# Nanobody mutations against YjbR

The target is the YjbR protein from Actinomycetes: MPSFADVAALALELPGTEEGVRYGHRTWQVGGKVYAWERPFSKADIKRFGSTAPPSGPVLAVSVADLGEKEAVLAAGDDAFFTIPHFDGYAAVLVELDRVGTDALREALEEAWACVAPAEAVAAHLRTHRASGGGGASA

The starting nanobody, numbered sequentially like the target: QVQLVESGGGLVQAGGSLRLSCAASGFTLPILAMAWYRQAPGKEREWVAAISILSGSLKYADSVKGRFTISRDNAKNTVYLQMNSLKPEDTAVYYCYVRSHPKYWGQGTQVTVSA

Computed backbone of the complex, before any changes:
């Protein structure tokens, strides 16, 4: 099960990523733009779960490119990815770290980073990783 | 100049198949994601299927899983949507979406599924 130490390690592999703190929570950002952050539930969030028990483990928020891509992430059927009413209309999803696999976490962080990183940095990263990873056609 | 050219729409009987294509050209920055959306009359545009170029992930809306397949030609910036076992509720204008920096939308292609 990934921890926030694993999140930090994966995020810091992404070009230009720096760790920060906002409102007492760890953030990962590039060029001053946050793309991932610790997101514990507020009292209001917990209330909105009603009779459903909220996730009890660590929760990460990650940016998505827009609300359509948010819908795509949520519809993929991976139970580690979810949203809450406070995030309605907001281009981010929540990740339950106790449920997410390392590969899915790495993908989510890379996609979030690409939302805010300079276009040239994203292009360079893609060239390097596509060259080392081949075409990506198999399963 | 960026262009998205959709094709492959039309009229088909329920249970039939169609294959949509979207040819993307004129990009100076890498394409990061390609997707299909649809909009039925009087409804909001909804997401159907997506492919991430960064990760290679394919994702589908629950309503089309097992019936629709998104794919792309690695040598061309062309994305396809193979639509099998079509139902009247699949009737919509289908839009190609391409994310690079910025995001681009096609003009749409009509798919009509008769009962």
């Amino acid at each position: 099960m990934p921890s926030f130490a694993d999140v930090a390690a994966l995020a810091l592999e992404l070009p230009g990523t720096e760790e920060g703190v906002r409102y007492g929570h760890r953030t990962w950002q590039v060029g001053g733009k946050v793309y991932a952050w610790e997101r514990p539930f507020s009292k209001a969030d917990i209330k909105r779960f009603g009779s459903t028990a909220p996730p009890s483990g660590p929760v990460l928020a990650v940016s998505v490119a827009d609300l359509g891509e948010k819908e795509a992430v949520l519809a993929a059927g991976d139970d580690a990815f979810f949203t809450i009413p406070h995030f309605d209309g907001y281009a981010a999803v929540l990740v339950e770290l106790d449920r997410v696999g390392t590969d899915a976490l790495r993908e989510a962080l890379e996609e979030a980073w690409a939302c805010v990183a300079p276009a040239e940095a994203v292009a360079a990263h893609l060239r390097t990783h596509r060259a080392s990873g081949g075409g990506g056609a198999s399963a | 100049q960026v262009q998205l050219v959709e094709s492959g729409g039309g009229l088909v009987q329920a249970g039939g198949s169609l294959r949509l294509s979207c040819a993307a050209s004129g990009f100076t920055l890498p394409i990061l994601a390609m997707a299909w959306y649809r909009q039925a009359p009087g409804k909001e545009r909804e997401w159907v299927a997506a492919i991430s170029i960064l990760s290679g992930s394919l994702k589908y809306a629950d309503s089309v899983k097992g019936r629709f397949t998104i794919s792309r030609d690695n040598a061309k910036n062309t994305v396809y949507l193979q639509m099998n076992s079509l139902k009247p509720e699949d009737t919509a204008v289908y839009y190609c979406y391409v994310r690079s920096h910025p995001k681009y939308w096609g003009q749409g292609t009509q798919v009509t599924v008769s009962a």

All structures and binding effects here are model predictions, not experimental findings.

1. Serine 57 to glutamate with tyrosine 97 to tryptophan, versus the starting baseline: the mutant is predicted to bind far more weakly. Binder Ser57 (CDR2) hydrogen-bonds to target Glu107, and Tyr97 (CDR3) to target Asp66 and Glu69. The mutant has no reliable pose, plausibly because glutamate repels Glu107 and tryptophan lacks tyrosine's hydroxyl.

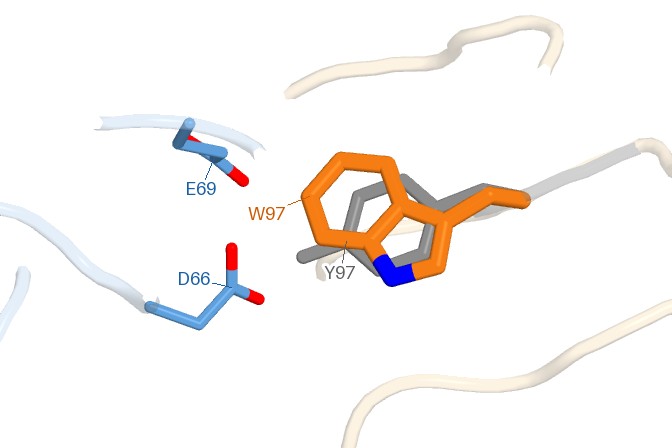
Tyrosine 97 to tryptophan, overlaid on the earlier pose near Asp66 and Glu69, with the old side chain gray, the new orange and target residues blue. The close-ups each come from a single predicted structure, whose polar contacts are dashed; the text goes by what most predictions agree on, which may be fewer bonds.

2. With leucine 54 to lysine and histidine 101 to methionine, the binder is expected to hold the target much more loosely. Leu54 (CDR2) packs against target Glu111 and Leu126, and His101 (CDR3) against target Ala119. No dependable pose emerges; lysine may suit the partly hydrophobic site poorly.

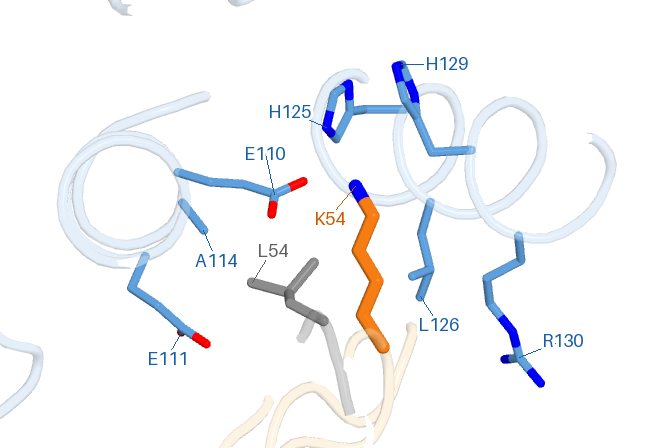
Leucine 54 to lysine, overlaid on the earlier pose near target Glu111 and Leu126.

3. The mutant with leucine 32 to methionine, leucine 54 to methionine and arginine 99 to histidine looks like a large step backward in prediction. Leu32 (CDR1) rests on target Val122, while Arg99 (CDR3) forms salt bridges with target Glu69 and Glu111. The model finds no convincing pose, perhaps because mostly neutral histidine cannot replace that charge.

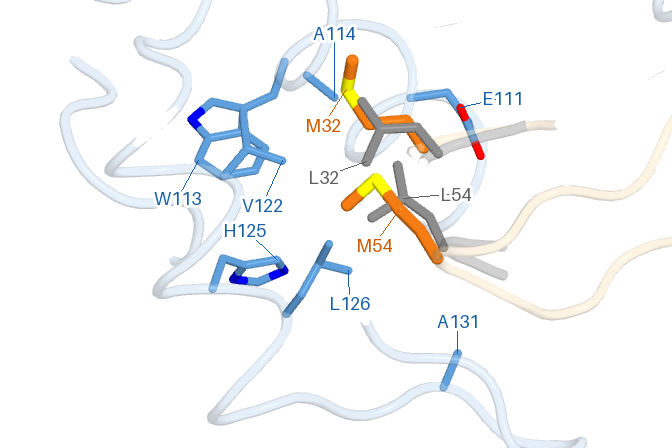
Leucines 32 and 54 to methionine, near target Val122 and Leu126.

4. Swap isoleucine 31 to leucine and histidine 101 to glutamate, and predicted binding ends up about the same. Either residue at binder position 31 (CDR1) only grazes target Leu126. Glu101 loses most of the packing on target Ala119, while Leu54 picks up target Glu110. The baseline stays.

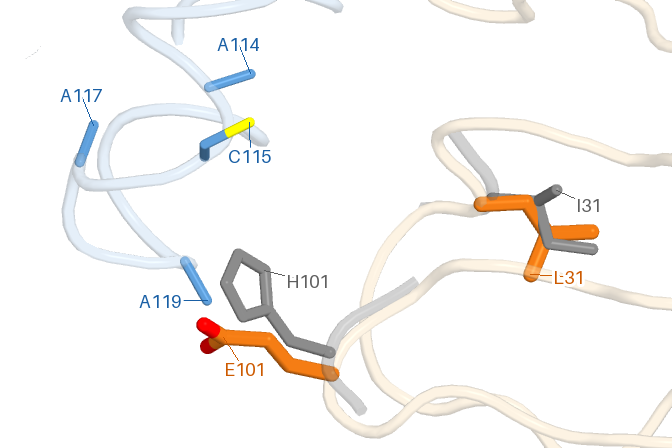
Histidine 101 to glutamate and isoleucine 31 to leucine, with target Ala114 and Ala119.

5. Introducing alanine 33 to tyrosine and tyrosine 97 to serine raises predicted binding. Ala33 (CDR1) hardly reaches target Glu69, whereas Tyr33 packs against it. Ser97 gives up the hydrogen bonds to target Asp66 and Glu69, and the pose shifts. The new ring may compensate for the lost one. Both mutations enter the baseline.

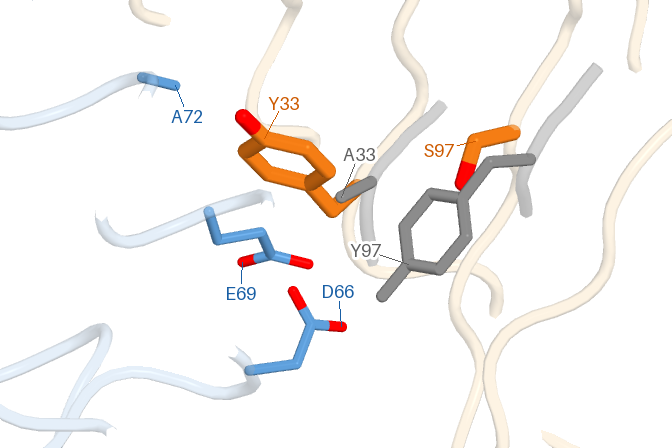
Tyrosine 97 to serine and alanine 33 to tyrosine, near target Asp66 and Glu69.

6. Serine 55 to tyrosine with arginine 99 to leucine, versus the new baseline: computed binding is far weaker. Ser55 (CDR2) sits against target Glu107, where a ring may be too bulky, and leucine cannot form Arg99's salt bridges. The mutant's placement is uncertain.

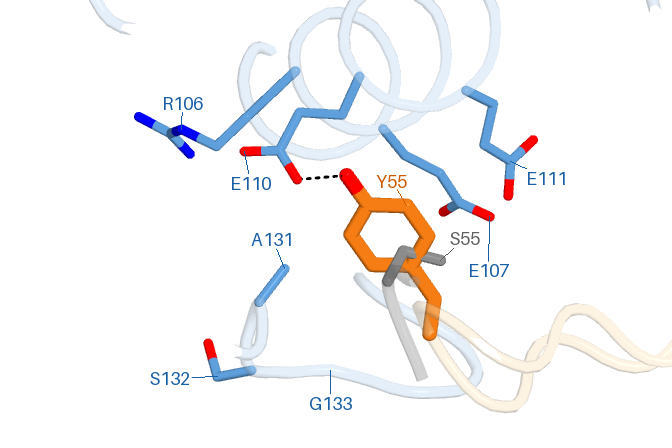
Serine 55 to tyrosine, near target Glu107, Glu110 and Glu111.

7. With serine 55 to aspartate, arginine 99 to serine and lysine 103 to serine, the predicted hold is much looser. Lys103 (CDR3) pairs with target Asp66 and Glu69. Removing it and Arg99 while adding an acid beside target Glu107 probably mismatches this negative surface, and no trustworthy pose results.

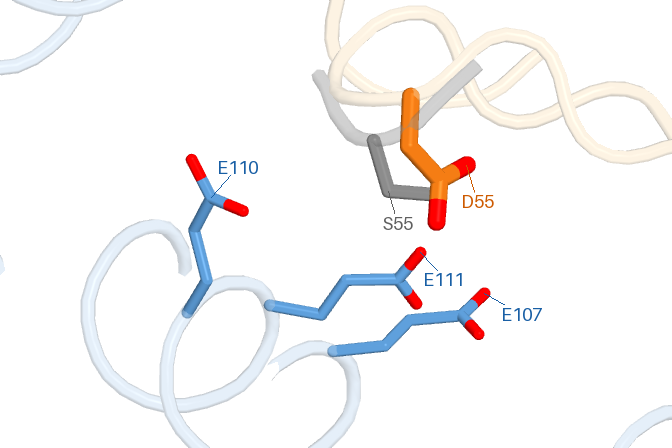
Serine 55 to aspartate, near target Glu107, Glu110 and Glu111.

8. The mutant with leucine 32 to isoleucine, tyrosine 33 to serine and arginine 99 to lysine looks like a predicted step backward. Ile32 keeps target Val122 and adds Leu126, but Ser33 loses the packing on target Glu69. Lys99 pairs only with target Glu111, suggesting that arginine's broader charged group is needed to reach Glu69 too.

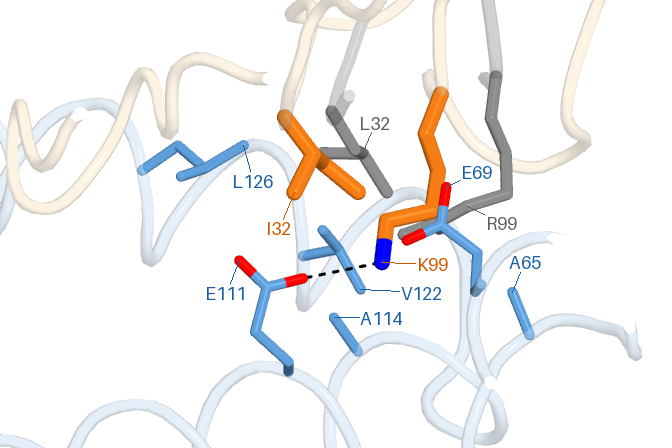
Arginine 99 to lysine and leucine 32 to isoleucine, with target Glu69, Glu111 and Val122.

9. Swap serine 55 to isoleucine and serine 57 to valine, and the binder ends up much weaker in the model. Ile55 extends its packing to target Glu111, but Val57 cannot hydrogen-bond to target Glu107, and binder Lys59 loses its salt bridge there. Glu107 appears to need polar partners.

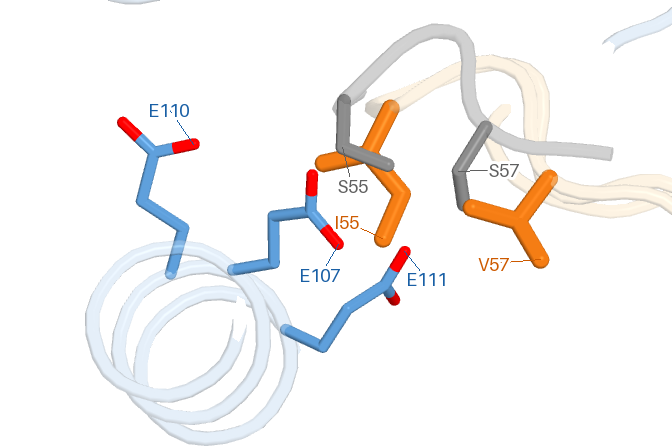
Serine 55 to isoleucine and serine 57 to valine, near target Glu107 and Glu111.

10. Introducing serine 52 to aspartate and leucine 54 to phenylalanine sharply lowers predicted binding. Ser52 (CDR2) hydrogen-bonds to target Glu111; Asp52 instead puts negative charge beside Glu107 and Glu111. Phe54 packs more widely, adding target Trp113, Ala114, His125 and Leu126, but repulsion may outweigh that.

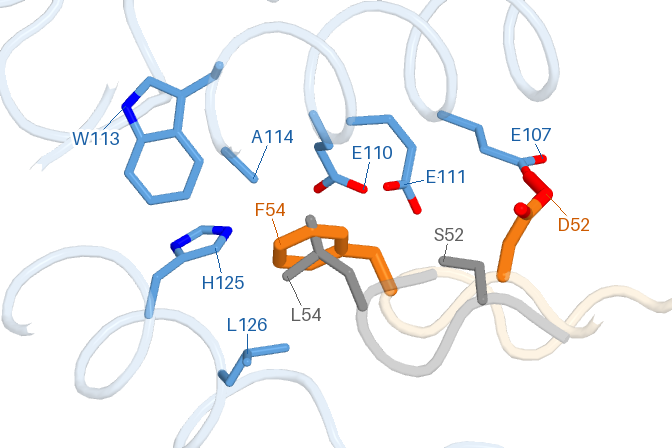
Leucine 54 to phenylalanine and serine 52 to aspartate, with target Glu107, Glu111 and Trp113.

11. Tyrosine 33 to arginine with isoleucine 53 to valine, versus the baseline: the mutant is predicted to bind more weakly. Arg33 adds a salt bridge to target Glu69, while Val53 (CDR2) loses a faint contact with target Leu126. Binder Leu29 and Lys103 also lose packing on target Ala119 and Asp66, respectively, possibly offsetting the new charge pair.

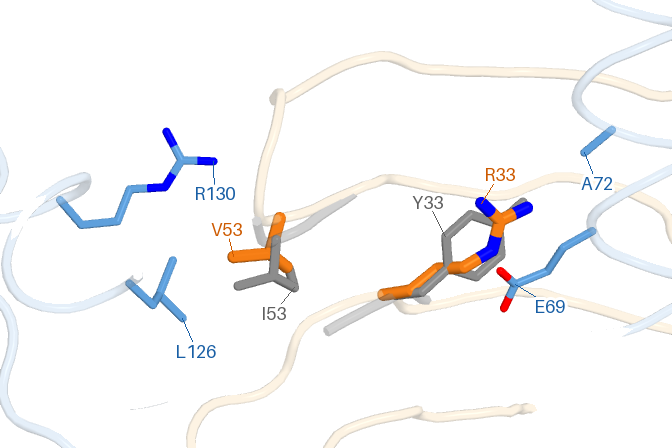
Tyrosine 33 to arginine and isoleucine 53 to valine, near target Glu69 and Leu126.

12. With serine 55 to threonine and serine 97 to tyrosine, the binder is expected to hold more tightly. Thr55 keeps a hydroxyl and extends its packing from target Glu107 to Glu110 and Glu111. Restored Tyr97 again hydrogen-bonds to target Asp66 and Glu69, now with Tyr33 present, although Lys103 loses its salt bridge to Asp66. Either mutation could drive the gain, and both are carried forward.

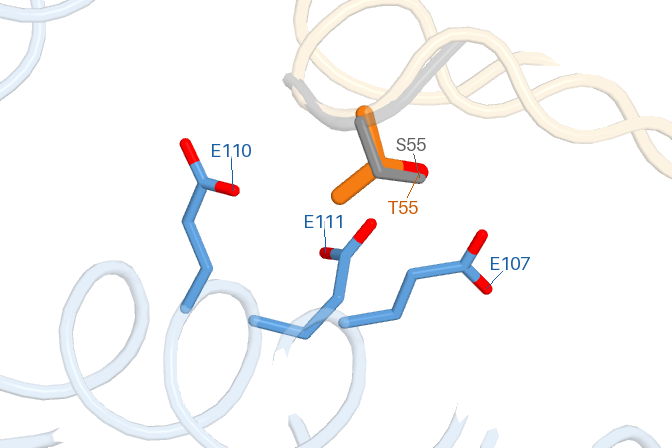
Serine 55 to threonine, near target Glu107, Glu110 and Glu111.

13. The mutant with serine 52 to asparagine and arginine 99 to serine looks like a large predicted setback. Asn52 preserves the hydrogen bond to target Glu111, but Ser99 forms no salt bridges, the likelier cause. The pose shifts, and framework residues Tyr37 and Trp47 lose hydrogen bonds to target Glu69 and Glu71, respectively.

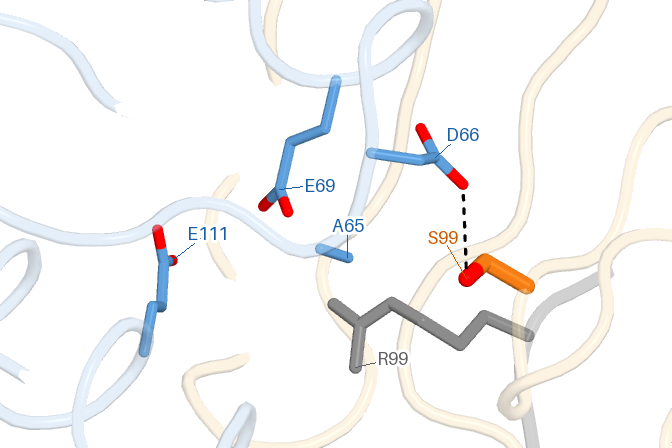
Arginine 99 to serine, with target Ala65, Asp66, Glu69 and Glu111.

14. Swap leucine 58 to isoleucine, histidine 101 to phenylalanine and lysine 103 to proline, and the binder ends up stronger in prediction. Position 58 (CDR2) makes no lasting contact either way. Phe101 covers target Val122 as well as Ala119, a plausible hydrophobic gain. Pro103 gives up lysine's hydrogen bond to the target Ala65 backbone and only brushes Asp66. All three join the baseline.

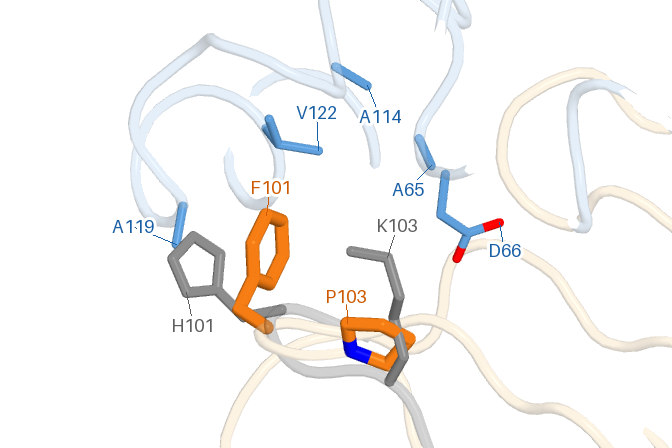
Histidine 101 to phenylalanine and lysine 103 to proline, with target Asp66, Ala119 and Val122.

15. Introducing tyrosine 33 to arginine, threonine 55 to histidine and arginine 99 to asparagine greatly lowers predicted binding. Arg33 takes over the salt bridges to target Glu69 and Glu111 that Asn99 cannot make, and His55 hydrogen-bonds to target Glu110. However, Phe101 moves off target Ala119 and Val122 toward Ala65, Ala114 and Cys115. Relocating the charge apparently does not preserve the fit.

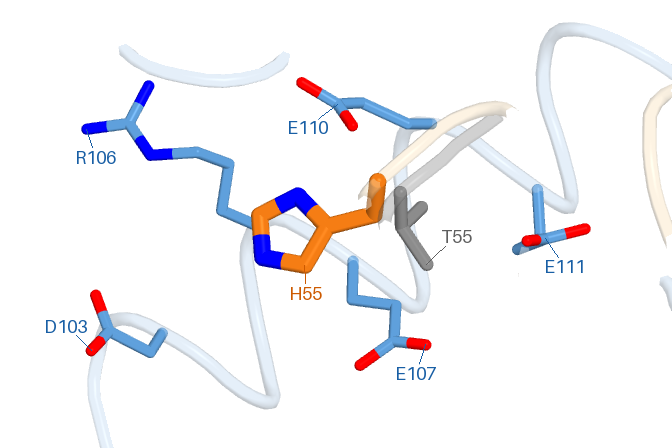
Threonine 55 to histidine, near target Glu107, Glu110 and Glu111.

16. Tyrosine 33 to aspartate, isoleucine 53 to valine and arginine 99 to isoleucine, versus the baseline: modelled binding is far weaker. Ile53 hydrogen-bonds to target Arg130 through its backbone, which valine could also do. The lack of a settled pose more likely reflects placing an acid by target Glu69 while removing Arg99.

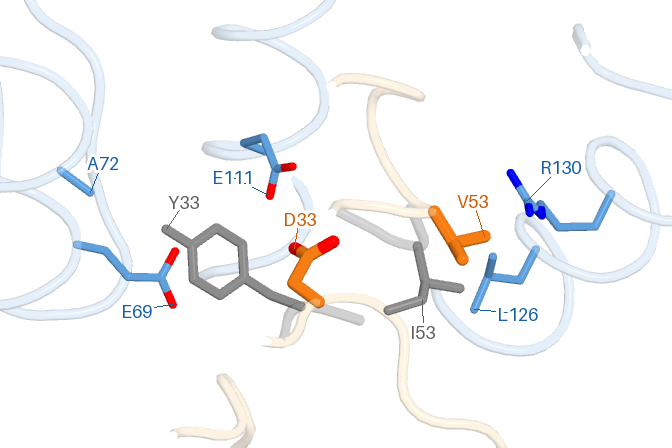
Isoleucine 53 to valine and tyrosine 33 to aspartate, overlaid on the earlier pose near target Glu69 and Arg130.

17. With leucine 54 to arginine, tyrosine 97 to histidine and arginine 99 to histidine, the expected hold is much looser. The mutations replace a hydrophobic contact with target Leu126 and key partners of target Asp66, Glu69 and Glu111. Without a credible pose, their effects cannot be separated.

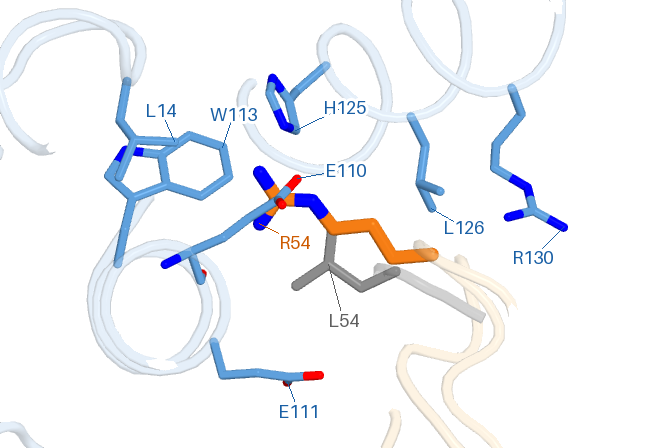
Leucine 54 to arginine, overlaid on the earlier pose near target Glu110, Glu111 and Leu126.

The best design is mutant 14, predicted to bind far better than the start. It carries Tyr33, Thr55, Ile58, Phe101 and Pro103: QVQLVESGGGLVQAGGSLRLSCAASGFTLPILYMAWYRQAPGKEREWVAAISILTGSIKYADSVKGRFTISRDNAKNTVYLQMNSLKPEDTAVYYCYVRSFPPYWGQGTQVTVSA

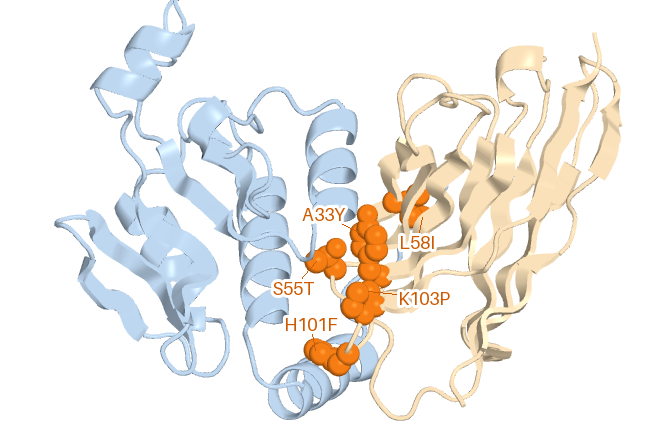
The final complex, with the target pale blue, the binder pale orange and side chains that differ from the start as orange spheres.

The predictions favor a binder that meets YjbR's acidic residues with positive charge and hydroxyls. Binder Arg99 bridges target Glu69 and Glu111, and every mutant replacing it fares worse, though always alongside other mutations. Tyr33 and Tyr97 both contact target Glu69. Small hydroxyl side chains suit positions 52, 55 and 57 around target Glu107 and Glu111, with Lys59 pairing with Glu107.

Hydrophobic side chains at binder positions 29, 30, 32, 54 and 101 cover target Ala119, Val122, Ala123 and Leu126, while framework Tyr37 and Trp47 rest on the helix from target Gly68 to Ala76. The predictions argue against acids at 33, 52, 55 or 57, bulky residues at 55 and positive charge at 54. Extra packing or a new salt bridge does not ensure a predicted gain when established contacts are lost.